# Swapping residues in an antibody against steroid delta-isomerase

The target is a steroid delta-isomerase from Serratia, possibly just one domain of it. The binding site spans a helical stretch, several strands and nearby loops.

Target sequence: MNHRTLRPEELVQQQLEAHNARDIDAFLACWAEDAQYYQHPDKLLASGKAELREYHIARFREPSLFAERVKRIVVANKVVDQLRVTRNFPNGRGSMDVLVIYEITQGKIARAWITVGPCVVDEGAL

The binder is an antibody Fv, with residues labelled VH or VL and numbered sequentially along each chain.

Starting design: VH: QVQLQESGPGLVKPSETLSLTCTVSGFFDPGAFYHWVRQAPGKGLEWLGVILFQPGKLYNTPFTSRLTISVDTSKNQFSLKLSSVTAADTAVYYCARGDYGDLDHWGQGTLVTVSS VL: EIVLTQSPDFQSVTPKEKVTITCRASQSLKHSLHWYQQKPDQSPKLLIKHAKERDSGIPSRFSGSGSGTDFTLTINSLEAEDAATYYCQQSDYKSYTFGQGTKLEIK

In silico complex, binder last:
Amino acid sequence: MNHRTLRPEELVQQQLEAHNARDIDAFLACWAEDAQYYQHPDKLLASGKAELREYHIARFREPSLFAERVKRIVVANKVVDQLRVTRNFPNGRGSMDVLVIYEITQGKIARAWITVGPCVVDEGAL
Amino acid sequence: QVQLQESGPGLVKPSETLSLTCTVSGFFDPGAFYHWVRQAPGKGLEWLGVILFQPGKLYNTPFTSRLTISVDTSKNQFSLKLSSVTAADTAVYYCARGDYGDLDHWGQGTLVTVSS
Amino acid sequence: EIVLTQSPDFQSVTPKEKVTITCRASQSLKHSLHWYQQKPDQSPKLLIKHAKERDSGIPSRFSGSGSGTDFTLTINSLEAEDAATYYCQQSDYKSYTFGQGTKLEIK
């Protein structure tokens, strides 16, 4: 295994690719053991990898799940992704807008903050 | 850590509108799906519908003409209105949260009786 | 609309016995079938999701199996606290439905 330290944006990209592959182990490998995941600004969603696993594994069941990176901003150890996420909603396939702020410490995602925006269901999809 | 709590009047007159609110405390997952389910006394579970914050709502077919589910994101609440009620609408009403397909968190339920 | 038919409607059972409850769907669901436990005067509780996966915190004596149209909930070594009504629920169709329920009583 390569031991090269990834830049913050490279680590977040690796995590995004693992998410889109529904590879929960590769996904969690990008996060710190004691990582904290928030709904912005301060509502804790998950603390540590065990809770992160629980939070994400249900989402990974969706057959159309896919997060498209629309825009990325990098400043020091912070990465901000604007994502368009394809989801399997109860009434059909669609998409939602998501913003995530990642904080990278010691080569791992230590904290992240999510905001969920508008959703749209595709007419005639699936 | 997620908790759902139903509230609203427990007695509704026939032909009036049943109105309930579910308050979500603890974790409010904006990407999750929020449902109403009811259970008539001594009967099984009946799914009523689900609300997506956007883009819309999906109702069980028999209820499409009488049912409205709505959301107030500023209060972390979603609501049920069922118009033109009869004695057949007497039930315990539950709010619930789910992800893809399952309903993993449920409120404690509230009995609504339709009676003169 | 997809109809879910459970069997049996009622069963009286002895602790430590193995109990099997079935759910038959009127159309194929693949794995989009979930199981709930409801104790008297309580809310339903998710037990098994997607046919065979125990929800977090569910004891290992509960297991699910099946796919398509025929699904089974199994309770190995039944305990007295398992006296409850059990429901299956489908999510493969846009309108979710529940089975009629199976009531278990402990002797």
């Amino acid at each position: 295994m390569n031991h090269r330290t990834l830049r913050p944006e490279e680590l977040v990209q690796q995590q995004l690719e693992a998410h889109n592959a529904r590879d929960i182990d590769a996904f969690l490998a990008c996060w710190a053991e004691d990582a904290q995941y928030y709904q912005h600004p301060d509502k804790l969603l998950a603390s540590g990898k065990a809770e992160l696993r629980e939070y994400h594994i249900a989402r990974f069941r969706e057959p159309s799940l896919f997060a498209e990176r629309v825009k990325r901003i990098v400043v020091a150890n912070k990465v901000v992704d604007q994502l368009r996420v394809t989801r399997n909603f109860p009434n059909g396939r669609g998409s939602m807008d998501v913003l995530v702020i990642y904080e990278i410490t010691q080569g791992k995602i230590a904290r992240a903050w999510i905001t969920v925006g508008p959703c749209v269901v595709d007419e005639g999809a699936l | 850590q997620v908790q759902l709590q139903e509230s609203g009047p427990g007695l509704v007159k026939p032909s009036e509108t049943l109105s309930l609110t579910c308050t979500v405390s603890g974790f409010f997952d904006p990407g999750a799906f929020y449902h109403w389910v009811r259970q008539a006394p001594g009967k099984g579970l009946e799914w009523l519908g689900v609300i997506l914050f956007q883009p819309g709502k999906l109702y069980n077919t028999p209820f499409t003409s009488r049912l409205t589910i709505s959301v107030d994101t500023s209060k972390n609440q979603f609501s049920l209105k069922l118009s033109s009620v009869t004695a057949a609408d007497t039930a315990v009403y539950y709010c619930a949260r789910g992800d893809y397909g399952d309903l993993d968190h449920w409120g404690q339920g509230t009995l609504v009786t339709v009676s003169s | 609309e997809i109809v879910l038919t459970q069997s049996p409607d009622f069963q009286s059972v002895t602790p430590k016995e193995k109990v099997t409850i079935t759910c038959r769907a009127s159309q194929s669901l693949k794995h989009s079938l979930h199981w709930y436990q409801q104790k008297p005067d309580q809310s339903p509780k998710l037990l098994i999701k997607h046919a065979k996966e125990r929800d977090s915190g569910i004891p290992s004596r509960f297991s699910g199996s099946g796919s398509g149209t025929d699904f089974t909930l199994t309770i190995n070594s039944l305990e007295a606290e398992d006296a409850a009504t059990y429901y299956c629920q489908q999510s493969d169709y846009k309108s979710y439905t529940f089975g009629q329920g199976t009531k278990l009583e402990i002797k």

All structures and outcomes here are computed rather than measured, so real binding may differ. Each step makes one swap in the best design so far, and only improvements carry forward.

## Step 1: VH tyrosine 100 to arginine

With arginine here, predicted binding is weaker than in the starting design. The tyrosine, in CDR-H3, lies against target Arg61, Glu62, Pro63 and Asn88. The variant cannot be placed reliably, so repulsion from target Arg61 is only a possible explanation.

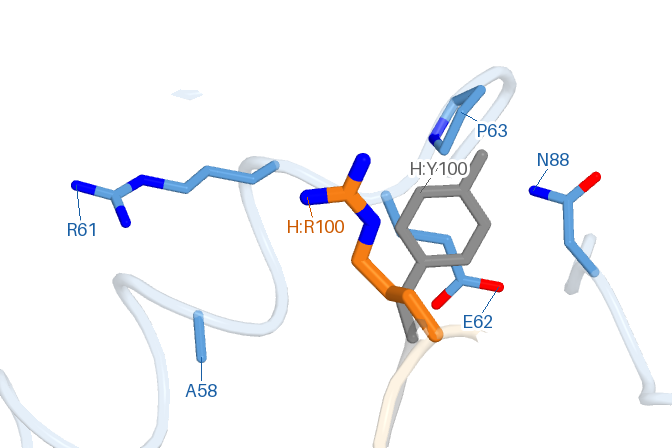
VH tyrosine 100 (old side chain, gray) to arginine (new, orange), with target Arg61, Glu62, Pro63 and Asn88 in blue. These views use one predicted model apiece and draw its polar contacts as dashes; a bond that most other predictions lack is treated as absent in the text.

## Step 2: VH glutamine 54 to tyrosine

According to the model, this CDR-H2 swap leaves binding about the same, so glutamine stays. Glutamine only grazes target Cys119. Tyrosine reaches target Val116, and VH Thr73 gains a backbone hydrogen bond to target Lys43. However, VH Pro30 loses Val116, so the changes may cancel.

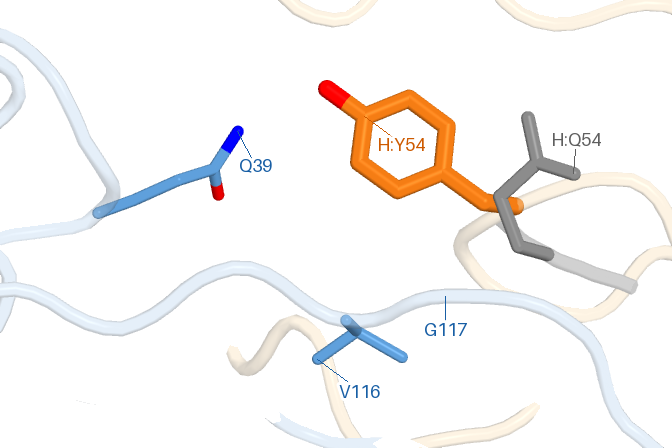
VH glutamine 54 to tyrosine near target Gln39, Val116 and Gly117, with the old binder overlaid on the new pose.

## Step 3: VH phenylalanine 33 to tryptophan

Tryptophan at this CDR-H1 position gives a tighter predicted binder, which becomes the best design so far. Phenylalanine rests on target Phe89 and Pro90. Tryptophan keeps both and adds target Asn88 as the pose shifts, though VH Pro30 leaves target Val116. The larger ring probably covers this patch better.

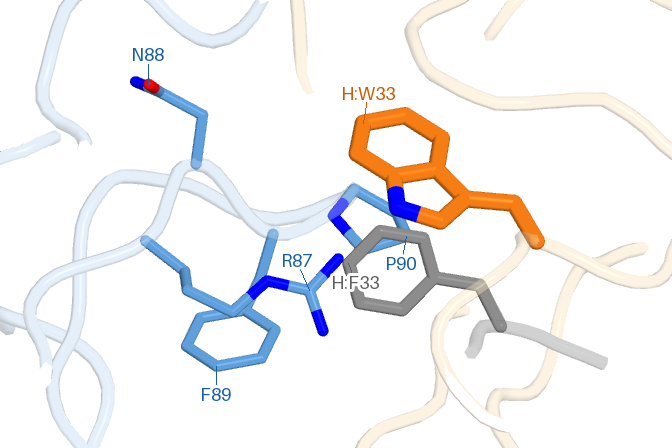
VH phenylalanine 33 to tryptophan, beside target Asn88, Phe89 and Pro90.

## Step 4: VH valine 50 to methionine

Against the best design so far, the methionine variant is expected to bind far more weakly. Valine, in CDR-H2, touches target Pro90, while methionine yields no dependable pose. A longer side chain may simply not fit.

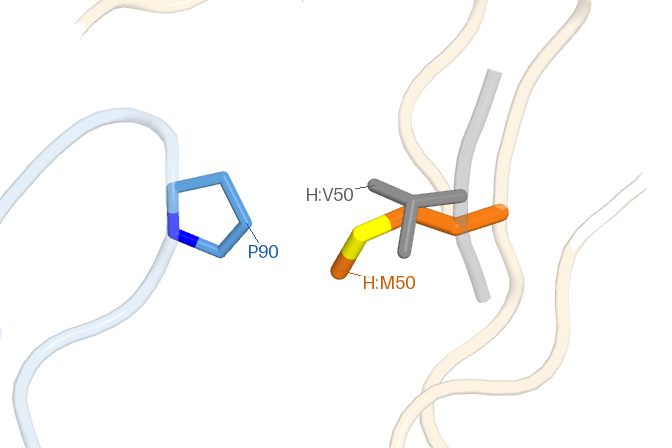
VH valine 50 to methionine, beside target Pro90.

## Step 5: VH leucine 58 to proline

Computed affinity declines with proline. Leucine, in CDR-H2, sits against target Pro90 and Asn91, whereas proline makes no lasting contact. VH Gln54 also loses target Val116, which it touches in the best design so far. Lost packing is a likely cause, perhaps with backbone strain.

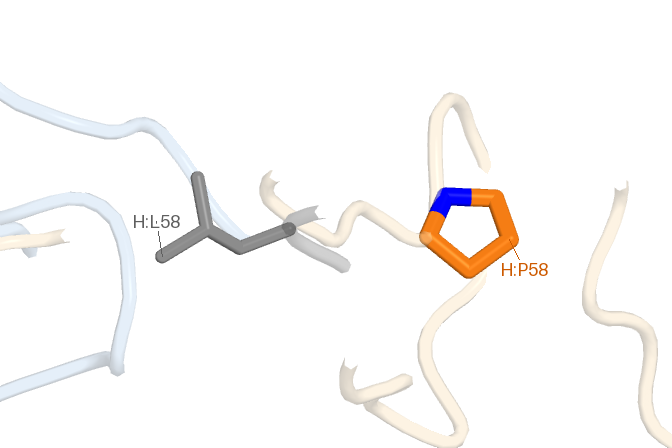
VH leucine 58 to proline, with the old binder overlaid on the new pose and no target residue close enough to draw.

## Step 6: VH tyrosine 100 to tryptophan

Tryptophan comes out weaker than tyrosine in the prediction. In the current pose, tyrosine meets target Glu62, Pro63 and Asn88, and tryptophan gives up Glu62. The bulkier ring seems a poorer match for this loop.

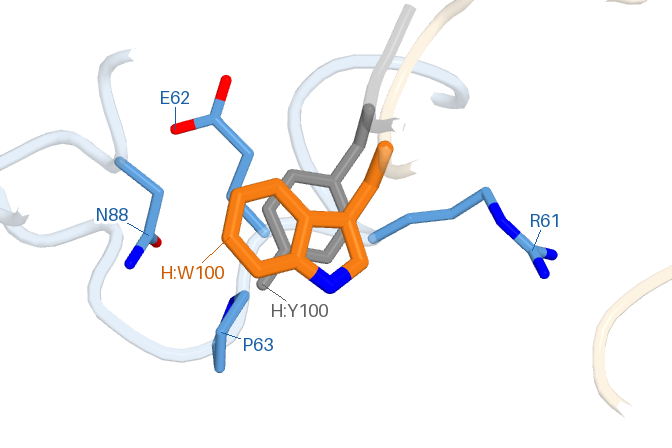
VH tyrosine 100 to tryptophan, beside target Glu62, Pro63 and Asn88.

## Step 7: VH leucine 58 to alanine

According to the model, alanine decreases binding. It only brushes target Pro90 and Asn91, where leucine packs, and VH Trp33 and Leu52 lose Pro90 too. New contacts with that proline, through VH Trp47 and the backbone of VL Lys94, apparently do not compensate.

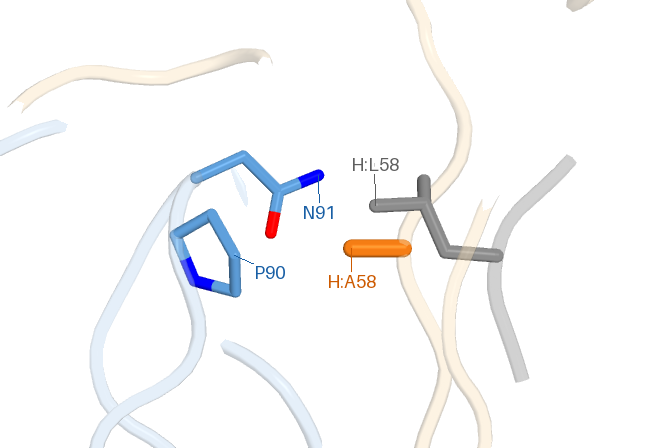
VH leucine 58 to alanine, beside target Pro90 and Asn91.

## Step 8: VH aspartate 99 to glutamate

Glutamate at this CDR-H3 position makes a looser predicted binder. Both side chains touch target Ala58. Aspartate, initially paired with target Arg59, now forms a salt bridge with target Arg61, which glutamate loses. The extra length probably misplaces the charge.

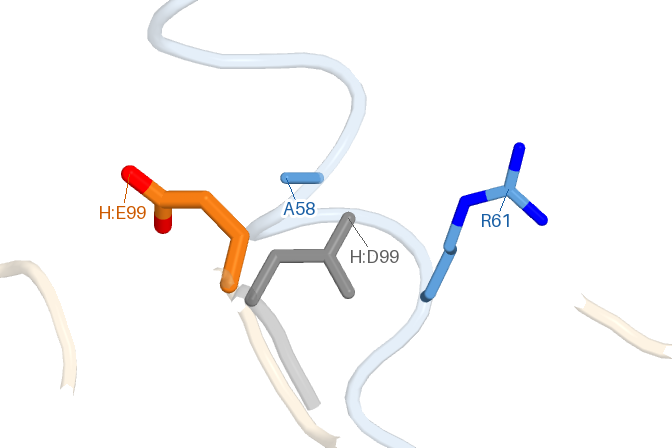
VH aspartate 99 to glutamate, beside target Ala58 and Arg61.

## Step 9: VL lysine 94 to glycine

The glycine variant is expected to bind more weakly than the best design so far. Lysine, in CDR-L3, leans on target Asn91. Glycine has no persistent contact, and VH Leu58 loses Asn91 as well. That loosening may outweigh new packing by VH Gln54 and Pro55 against target Cys119.

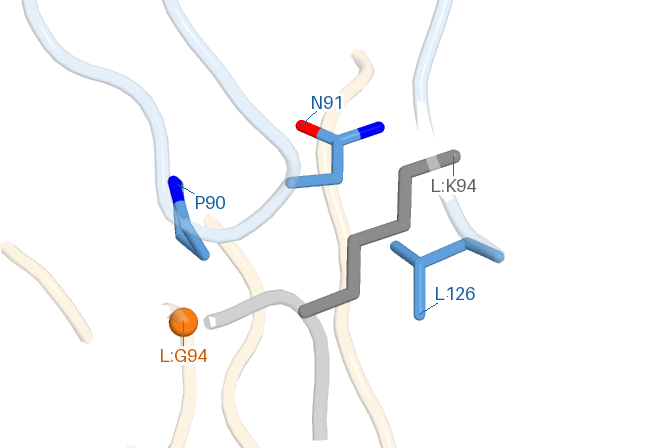
VL lysine 94 to glycine, near target Pro90, Asn91 and Leu126.

## Step 10: VH proline 30 to leucine

Computed affinity falls with leucine. This CDR-H1 position trades target Leu45 for Gln39, the pose shifts, and VH Gln54 loses target Val116. Proline's rigid ring may help hold the loop in place.

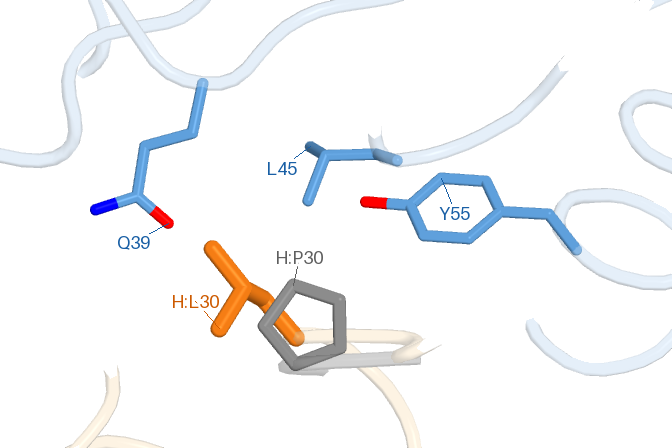
VH proline 30 to leucine, near target Gln39, Leu45 and Tyr55.

## Step 11: VH leucine 58 to serine

With serine, predicted binding is weaker than in the best design so far. In a shifted pose, serine touches target Phe89 and hydrogen-bonds to Asn91, but gives up leucine's contact with Pro90. As with alanine, VH Trp33 and Leu52 also lose that proline, which seems to cost more than the new hydrogen bonds return.

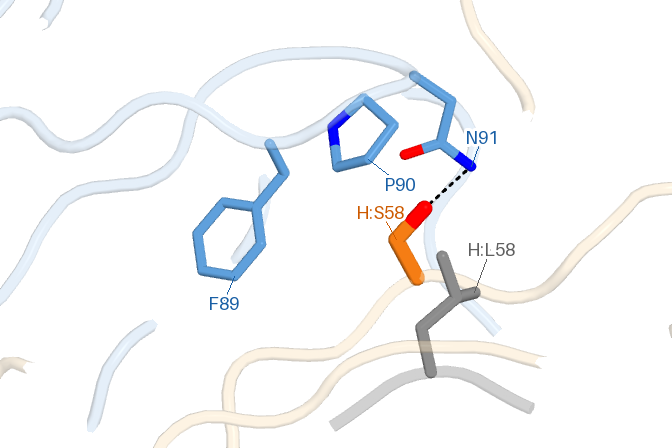
VH leucine 58 to serine, beside target Phe89, Pro90 and Asn91.

## Step 12: VH proline 55 to aspartate

According to the model, aspartate greatly increases binding, and the swap carries forward. Proline, in CDR-H2, only skims target Gly117 and Cys119. Aspartate settles against Cys119 and makes a backbone hydrogen bond to target Asn91.

Nearby, VH Phe53 gains target Phe89, Met96 and Cys119, although VH Phe28, Gln54 and Leu58 lose contacts. Removing proline may free the loop to seat Phe53 on this hydrophobic patch, so the benefit need not come from the charge.

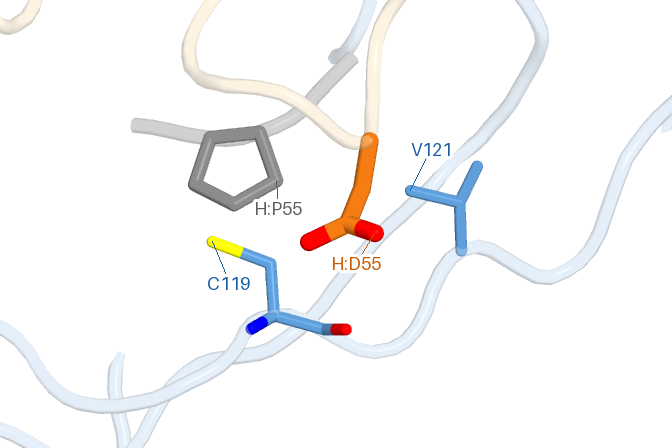
VH proline 55 to aspartate near target Cys119 and Val121, with the old binder overlaid on the new pose.

## Step 13: VH glycine 56 to glutamine

Glutamine here gives a looser predicted binder. Glycine lightly touches target Phe89, Pro90 and Asn91. Glutamine presses on target Phe89 and Cys119, but VH Asp55 loses its hold on Asn91 and Cys119, and VH Gly31 loses its backbone hydrogen bond to target Arg87. The added side chain may crowd out its neighbor.

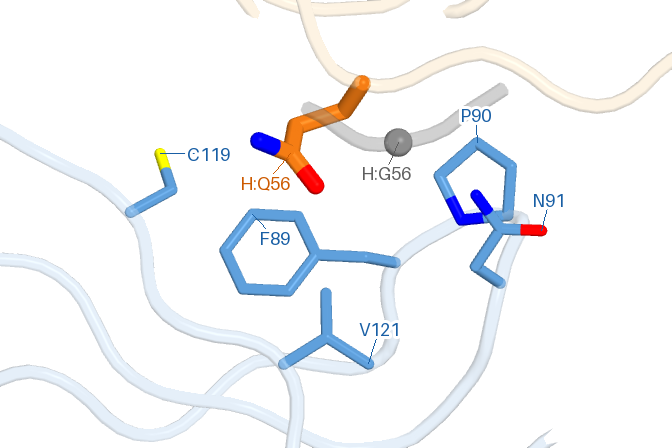
VH glycine 56 to glutamine, near target Phe89, Asn91 and Cys119.

## Step 14: VH leucine 58 to asparagine

The asparagine variant and the best design so far are expected to bind about equally, so leucine stays. Leucine now contacts only target Pro90. Asparagine preserves that packing and hydrogen-bonds to the proline's backbone. Reaching Pro90 may matter more than being hydrophobic, although the earlier swaps here were made without VH Asp55.

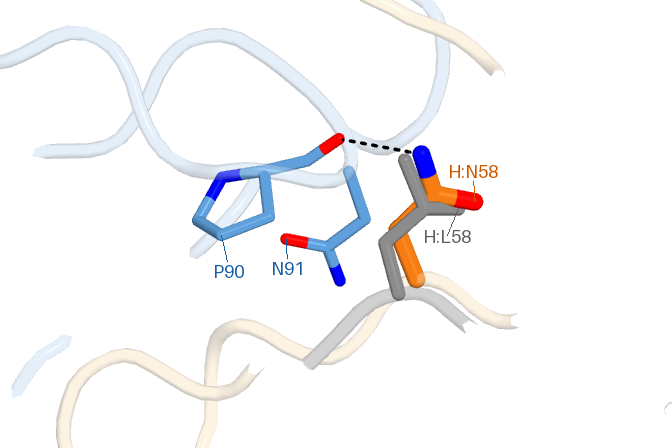
VH leucine 58 to asparagine, beside target Pro90 and Asn91.

## Step 15: VH leucine 52 to phenylalanine

Computed affinity drops sharply with phenylalanine. Leucine, in CDR-H2, fits against target Arg87, Phe89 and Pro90. The ring trades Arg87 for Asn91 as the pose shifts. VH Phe53 loses target Phe89, and VH Asp55 loses target Asn91 and Cys119, suggesting that the extra bulk unseats the loop.

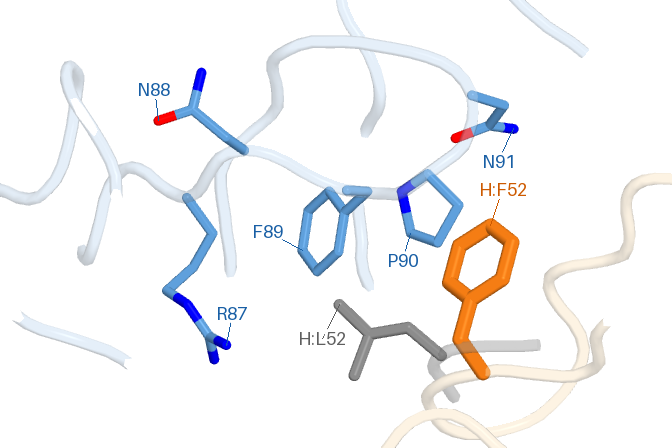
VH leucine 52 to phenylalanine, beside target Arg87, Phe89, Pro90 and Asn91.

## What this target wants from a binder

The best design overall combines VH phenylalanine 33 to tryptophan with VH proline 55 to aspartate. Its predicted binding is far better than the starting design's, with moderate confidence in the interface.

Final design: VH: QVQLQESGPGLVKPSETLSLTCTVSGFFDPGAWYHWVRQAPGKGLEWLGVILFQDGKLYNTPFTSRLTISVDTSKNQFSLKLSSVTAADTAVYYCARGDYGDLDHWGQGTLVTVSS VL: EIVLTQSPDFQSVTPKEKVTITCRASQSLKHSLHWYQQKPDQSPKLLIKHAKERDSGIPSRFSGSGSGTDFTLTINSLEAEDAATYYCQQSDYKSYTFGQGTKLEIK

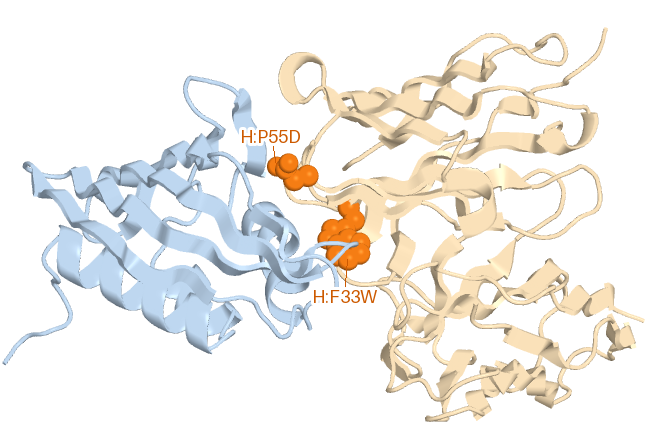
The final complex, with the target pale blue, the binder pale orange, and VH Trp33 and Asp55 as orange spheres.

The predictions favor a close fit around target Phe89 and Pro90: tryptophan at VH 33, compact valine and leucine at VH 50 and 52, and leucine or asparagine at VH 58. They also favor aspartate at VH 55 beside glycine at 56, with VH Phe53 against target Phe89, Met96 and Cys119.

Around target Ala58 to Pro63, the preferred side chains are aspartate at VH 99 and tyrosine at VH 100. VH Asp29 and VL Glu53 form salt bridges with target Arg59 and Arg61 respectively, and VH Phe27 covers target Leu45 and Tyr55, though no swap tests these positions.

The predictions disfavor extra bulk at VH 50, 52, 56, 99 and 100, side chains at VH 58 that let go of target Pro90, leucine in place of VH Pro30, and glycine in place of VL Lys94.